Side-chain swaps in a minibinder against a thioredoxin-dependent peroxiredoxin

The binder covers a patch of a thioredoxin-dependent peroxiredoxin from Prolixibacteraceae that consists of a glutamate-rich helix, the loop and strand that follow it, and a neighbouring loop and strand from earlier in the chain. All structures here are computed, and so is every judgement that a swap strengthens, weakens or maintains binding.

Target sequence: MKTIITILLAIIFVPAFSQPHANVKTGDKIIDFTAQLIDGSEVPMNKLYNESPLVLIVLRGWPEYQCPVCTRQVGEFVSEADQFKKYGAKILMIYPGPSEVLQEKAEEFAEDFTFPEGFYFALDQNYSMINKYGLRWDAPKETAYPSTFVVDKAGKVRFAKVSSSHGGRADVEEVVAALKEL

Starting binder, 65 residues: SPLAALMLRFLASLTPDEREEAIRAFARAREEARRRGLNGEERFRNFMMQAKLKFRKFLRRRRAQ

Here is the predicted structure of the unmutated complex.
């Protein structure tokens, strides 16, 4: 009786795992940065959202392998490009990883897609952007907590979904619903 | 230009025959971008980067056979 209660209390009082929290949430001004695009050019975030709604997608990037969930996610967003175009939205995807290999691995990942107009693919060298956002999953063979933000033309976050796992990412339907409410 | 640097590094990594093939593919892509009227430097760079990635994939698949 006491031994069972002690075991149950130990199970009940196991500290909750820290939930990932971005340093920005719905209602906040987005944290600006300069995106380093896969073509080597740079674009400040405000140039992307000043004229159109922006969908910001933080991928796992390069956790020492090509993430199949990232491949599926990007493919689904690319296949639905007309929906984002309907709302005049731009899509910015962030591929985090260690700088030594990141250009090569990002190109290897991206070669399987044809990105439509309005889609941007950026590298997050040495986790700089995801650290600024509080999205760094600092564990062996981890990168970012996958995340999706919808940003209006004033730079305000109108939708935010931060995953505590490799899945649990916003789908196209959720993002389109958020874009409709702008 | 940063894209030109990426293109040059890519071409330098190829065999002479592959390099000639790549140059022809990029020339065709440049001409296609012009025919489509891709306005602005950003749209042109994005199109040319996509052409590079498609050619990279083509070579990878051919080498795997």
């Amino acid at each position: 009786m006491k031994t069972i209660i002690t075991i149950l209390l130990a199970i009940i009082f196991v500290p909750a795992f820290s939930q990932p929290h971005a340093n920005v949430k719905t209602g906040d001004k987005i944290i600006d940065f300069t995106a380093q695009l896969i073509d080597g050019s740079e674009v400040p975030m405000n140039k992307l959202y000043n004229e159109s709604p922006l969908v910001l997608i933080v991928l796992r990037g390069w956790p020492e392998y090509q993430c199949p969930v990232c491949t599926r996610q990007v493919g689904e967003f690319v296949s639905e490009a007309d929906q984002f175009k309907k709302y005049g939205a731009k899509i910015l995807m962030i591929y985090p990883g260690p700088s030594e290999v990141l250009q090569e691995k990002a190109e290897e990942f991206a070669e399987d897609f044809t990105f439509p107009e309005g889609f941007y693919f950026a590298l997050d060298q040495n986790y700089s952007m995801i650290n600024k956002y509080g999205l760094r999953w600092d564990a062996p063979k981890e990168t970012a907590y996958p995340s999706t933000f919808v940003v209006d033309k004033a730079g305000k976050v109108r939708f935010a979904k931060v995953s505590s796992s490799h899945g649990g990412r916003a789908d196209v339907e959720e993002v389109v619903a958020a874009l409709k409410e702008l | 230009s940063p894209l030109a640097a990426l293109m040059l590094r890519f071409l330098a990594s190829l065999t002479p025959d592959e390099r000639e093939e790549a140059i022809r593919a990029f020339a065709r892509a440049r001409e296609e971008a012009r025919r489509r009227g891709l306005n602005g430097e950003e749209r042109f760079r994005n199109f040319m980067m996509q052409a590079k990635l498609k050619f990279r994939k083509f070579l990878r698949r051919r080498r795997a056979q």

The target helix presents Q103 to D112, the following loop and strand run from F113 to Y120, and the earlier segment contributes I38 to S41. The binder meets this surface with its third helix and the beginning of its first. Each design is built on the best one so far, the incumbent, and compared with it. Swaps always refer to binder positions.

The first design carries K57R, at a third-helix lysine that packs against target E111 and forms a salt bridge with D112. The swap appears to improve predicted binding. The arginine rests against both acids, although the salt bridge is no longer seen. Its broad, flat guanidinium group may cover this end of the target helix better while keeping the positive charge. This design becomes the incumbent.

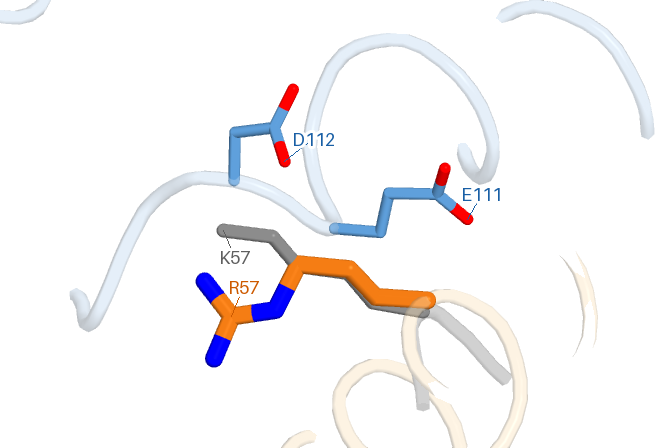
K57R beside target E111 and D112, with the old side chain in gray, the new one in orange and target residues in blue. Only one of the repeated predictions is pictured each time, with dashes for its possible hydrogen bonds; the description keeps to bonds found in a majority of the models.

P2T+L6T alters the first helix, where binder P2 lies against target G40 and binder L6 against target D39 and Q103. With this pair included, the binder is predicted to fall far behind the incumbent. T2 only grazes G40, and T6 only grazes Q103 and E107. Binder R45 also loses its salt bridge to target D39, and binder M49 its packing on target E107. Short, polar threonines probably fill this edge of the interface poorly, though the loss cannot be assigned to either one. Both are dropped.

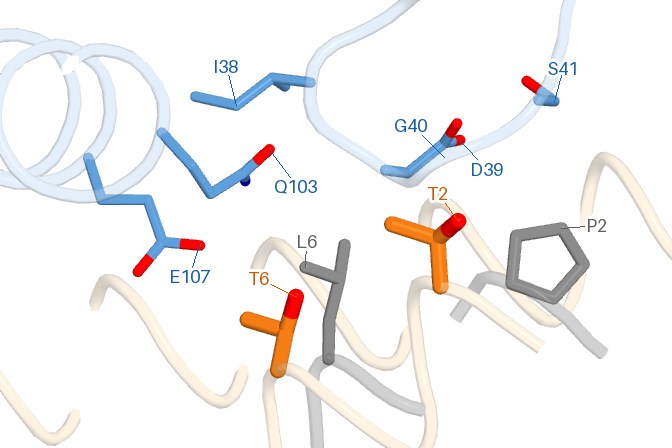
P2T+L6T with target I38 to S41, Q103 and E107.

N46R+F58W changes two third-helix residues: N46, which just brushes target D39, and F58, which has no lasting contact with the target. In silico, the pair should raise affinity. R46 hydrogen-bonds to the backbone of target P116 and F119, while W58 stays out of contact. A long side chain that donates hydrogen bonds suits exposed backbone carbonyls, so R46 is the likelier source of the gain, but neither swap is made alone. Both are carried forward in the new incumbent.

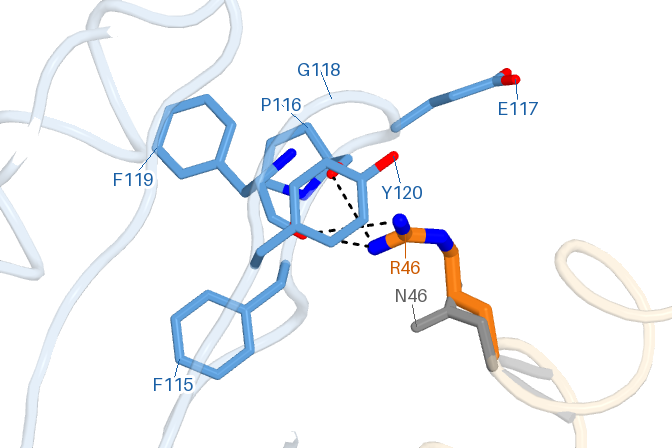
N46R with target residues F115 to Y120.

A12D+Q50N replaces A12, a first-helix residue with no steady target contact, and Q50, a third-helix residue that lightly touches target F113, T114 and F115. When these swaps enter the binder, predicted affinity holds. D12 makes no contact either, whereas N50 packs on T114 and hydrogen-bonds to the F115 backbone. Binder R46, L53 and R57 gain contacts with target E117, F115 and the E111 backbone, respectively, but R46 loses its bond to target F119. The gains and the loss may offset each other, and the incumbent stays.

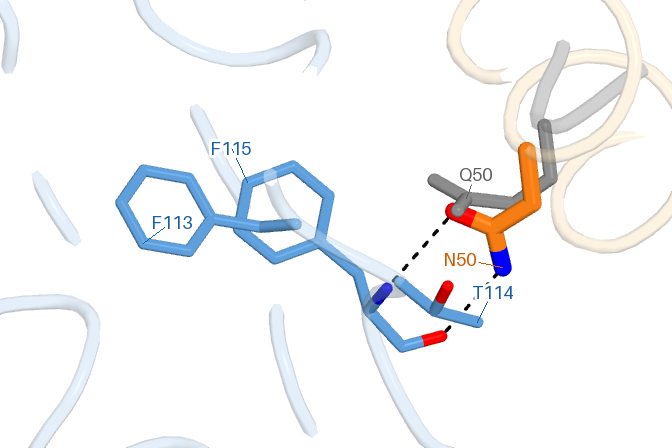
Q50N with target F113, T114 and F115.

Q50H+R56H changes the same glutamine along with binder R56, which forms salt bridges with target E104, E107 and E111 and packs on the latter two. If the binder undergoes both swaps, the complex is predicted to form far less readily. H50 packs on and hydrogen-bonds to target T114, but H56 only skims target E108 and E111, and binder R60 loses its salt bridge to target D112. New packing by binder P2, R43 and R46 does not compensate. Histidine is shorter than arginine and mostly uncharged, which makes position 56 the probable cause, although H50 may contribute. Neither is kept.

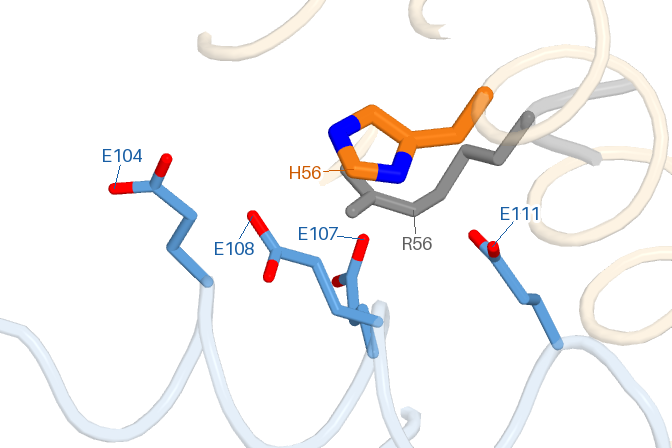
R56H with target E104, E107, E108 and E111.

The next design takes Q50N alone, again replacing the glutamine that sits loosely by target F113 to F115. The swap appears to have no real effect on predicted binding. N50 once more packs on T114 and bonds to the F115 backbone, and binder R46, L53 and R57 gain the same contacts as before. This time R46 keeps its bond to target F119, so an offsetting loss there cannot be the general explanation. The extra contacts do not account for the flat result, and Q50 remains.

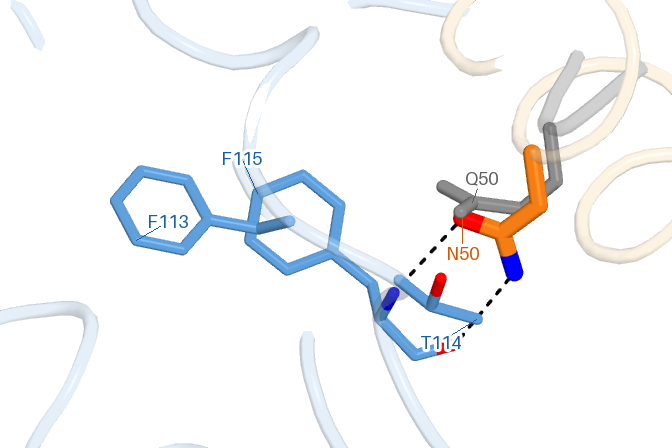
Q50N as a single swap, with target F113, T114 and F115.

R46F puts an aromatic ring in place of the arginine that bonds to the backbone of target P116 and F119. As long as it is included, the binder is expected to underperform the incumbent by a wide margin. F46 makes only slight contact with target D39, and the binder shifts. Its R36 now reaches target F115 and E117 and its R45 packs on target G40, while P2 and L6 lose their packing on the target. A phenyl ring cannot donate the backbone hydrogen bonds, which suggests that they help hold this pose. The swap is discarded.

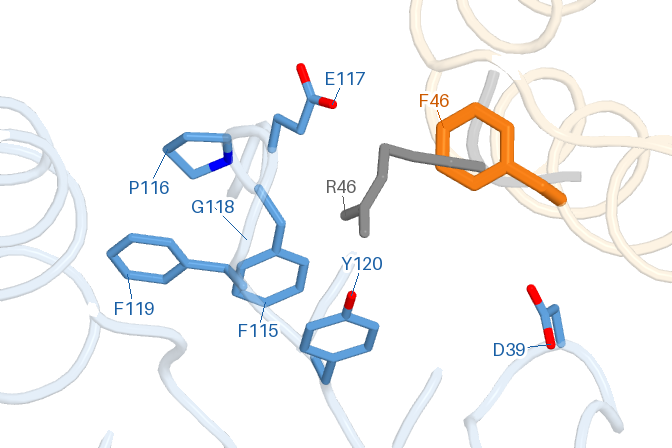
R46F with target D39 and F115 to Y120.

R30A+Q50N removes a second-helix arginine with no lasting target contact and again shortens the glutamine near target F113 to F115. In silico, this should leave affinity about where it is. A30 is also out of contact. N50 repeats its contacts with T114 and F115, binder R46 and L53 gain packing on target E117 and F115, and R46 loses its bond to target F119. Since Q50N alone is neutral, the charge at position 30 seems dispensable. The incumbent is unchanged.

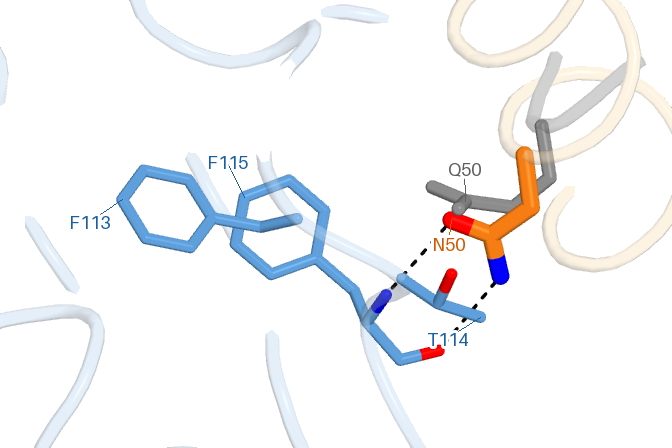
Q50N from the R30A+Q50N design, with target F113, T114 and F115.

E20R reverses the charge of a second-helix residue that does not engage the target. With this swap in the binder, computed affinity stays level. R20 finds no partner, so added positive charge seems of little use this far from the acidic patch. It is not adopted.

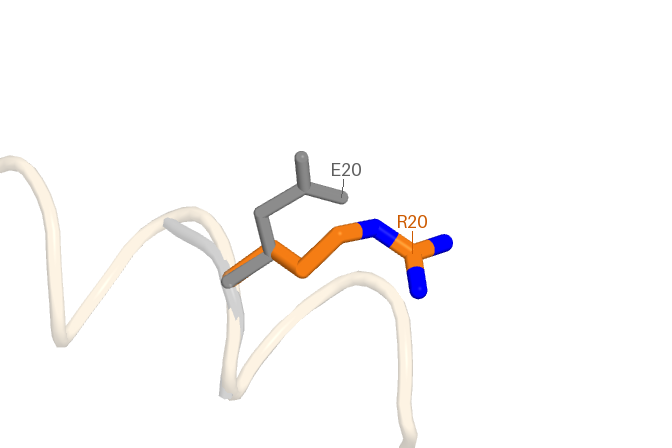
E20R, with no target residue near enough to be drawn.

L38I changes a leucine in the binder loop before the third helix, also without steady target contact. If the binder takes this swap, the modelled complex forms about as readily. The isoleucine likewise stays clear of the target, as fits a conservative exchange outside the interface. The leucine is retained.

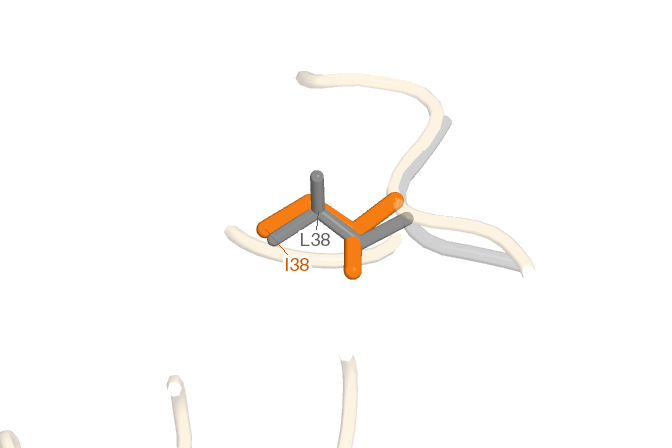
L38I, with no target residue within drawing range.

R46K returns to the arginine that bonds to the backbone of target P116 and F119. The swap appears to leave predicted binding unchanged. K46 preserves these hydrogen bonds and packs on target F115. Taken with the phenylalanine result, this suggests that the position needs a long, positively charged donor, and that either an amine or a guanidinium will serve. The incumbent keeps R46.

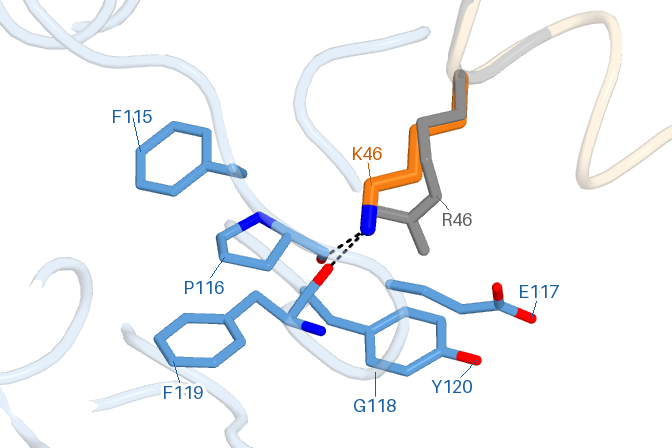
R46K with target residues F115 to Y120.

Q50N+R57K combines the swap beside target F113 to F115 with a reversal at binder R57, which in the incumbent packs on target E111. With both included, the binder is predicted to track the incumbent closely. K57 packs on E111 and restores the salt bridge to target D112. N50 makes its usual contacts, with added packing by binder R46 and L53. The earlier advantage of arginine at 57 is not evident here, so it may depend on the surrounding residues. Neither swap is carried forward.

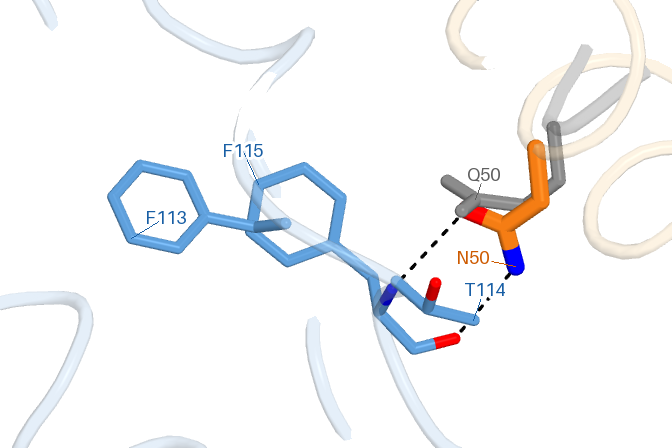
Q50N from the Q50N+R57K design, with target F113, T114 and F115.

R46F+K54R replaces the arginine bonded to target P116 and F119 together with K54, a third-helix lysine without a steady target partner. In silico, the pair should lower affinity sharply. F46 only brushes target D39, and R54 only brushes target T114. The binder shifts as it does with R46F alone, with its R36 reaching the target loop and its P2 and L6 losing their packing. R46F is enough to explain the predicted loss, and K54R offers no rescue. The incumbent stands.

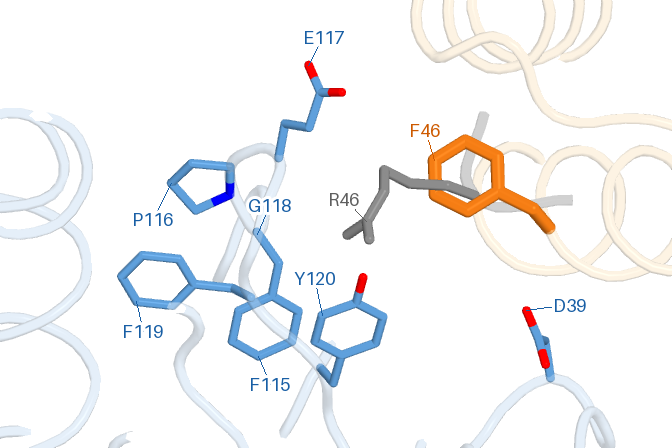
R46F from the R46F+K54R design, with target D39 and F115 to Y120.

K52E+R56E reverses two charges on the third helix, where binder K52 forms a salt bridge with target E107 and binder R56 pairs with target E104, E107 and E111. When both glutamates are introduced, predicted affinity falls steeply. No reliable bound arrangement emerges, so new contacts cannot be described. Repulsion from the glutamate-rich target helix is the likely reason, though the share of each swap is unknown. Both are rejected.

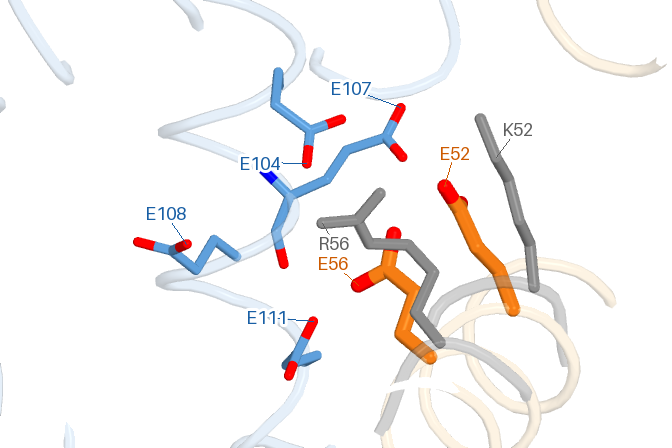
K52E+R56E laid onto the incumbent's pose, with target E104, E107, E108 and E111.

E42K changes a glutamate near the start of the third helix that hydrogen-bonds to target Y120. If the binder undergoes this swap, the complex is expected to form about as readily. K42 makes no lasting contact, while binder K52 gains packing on target E107. The bond to Y120 therefore seems to add little, or its loss is balanced elsewhere. E42 stays.

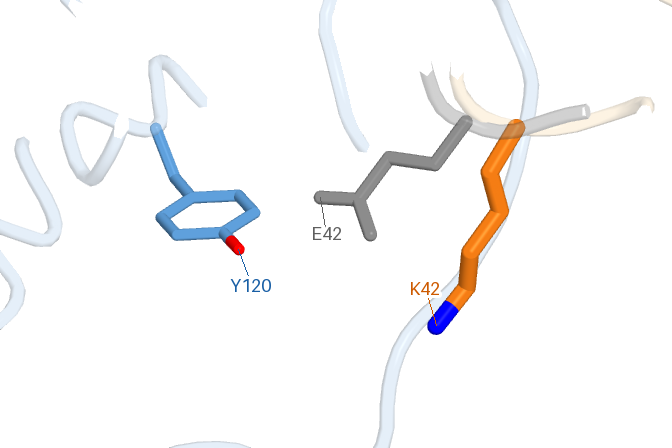
E42K with target Y120.

The best design overall is the starting binder with N46R+K57R+F58W. It is predicted to bind better than the start, and its interface is modelled with confidence.

Final sequence: SPLAALMLRFLASLTPDEREEAIRAFARAREEARRRGLNGEERFRRFMMQAKLKFRRWLRRRRAQ

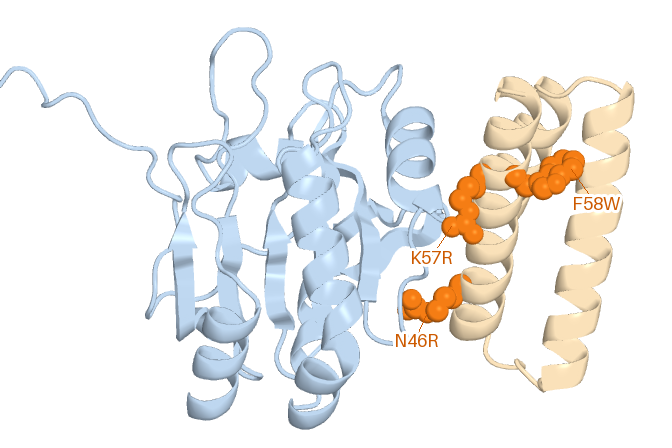
The final complex, with the target in pale blue, the binder in pale orange and the side chains that differ from the start as orange spheres.

For this target, the predictions favor a binder helix that sets long, positive side chains against the acidic target helix. Binder K52 pairs with target E107, binder R56 with target E104, E107 and E111, and binder R60 with target E111 and D112. At position 57, arginine beats lysine in the starting background and is about level with it later. Position 46 favors arginine or lysine, which can hydrogen-bond to the backbone of target P116 and F119. Nonpolar packing comes from binder P2 and L6 around target D39, G40 and Q103, and from the unvaried L3, M49 and L53, with binder R45 bridging to target D39.

The predictions disfavor phenylalanine at 46, glutamates at 52 and 56 together, histidines at 50 and 56 together, and threonines at 2 and 6 together. They are indifferent to the swaps tried at binder positions 12, 20, 30, 38 and 42, and to asparagine at 50, whose added contacts bring no computed gain.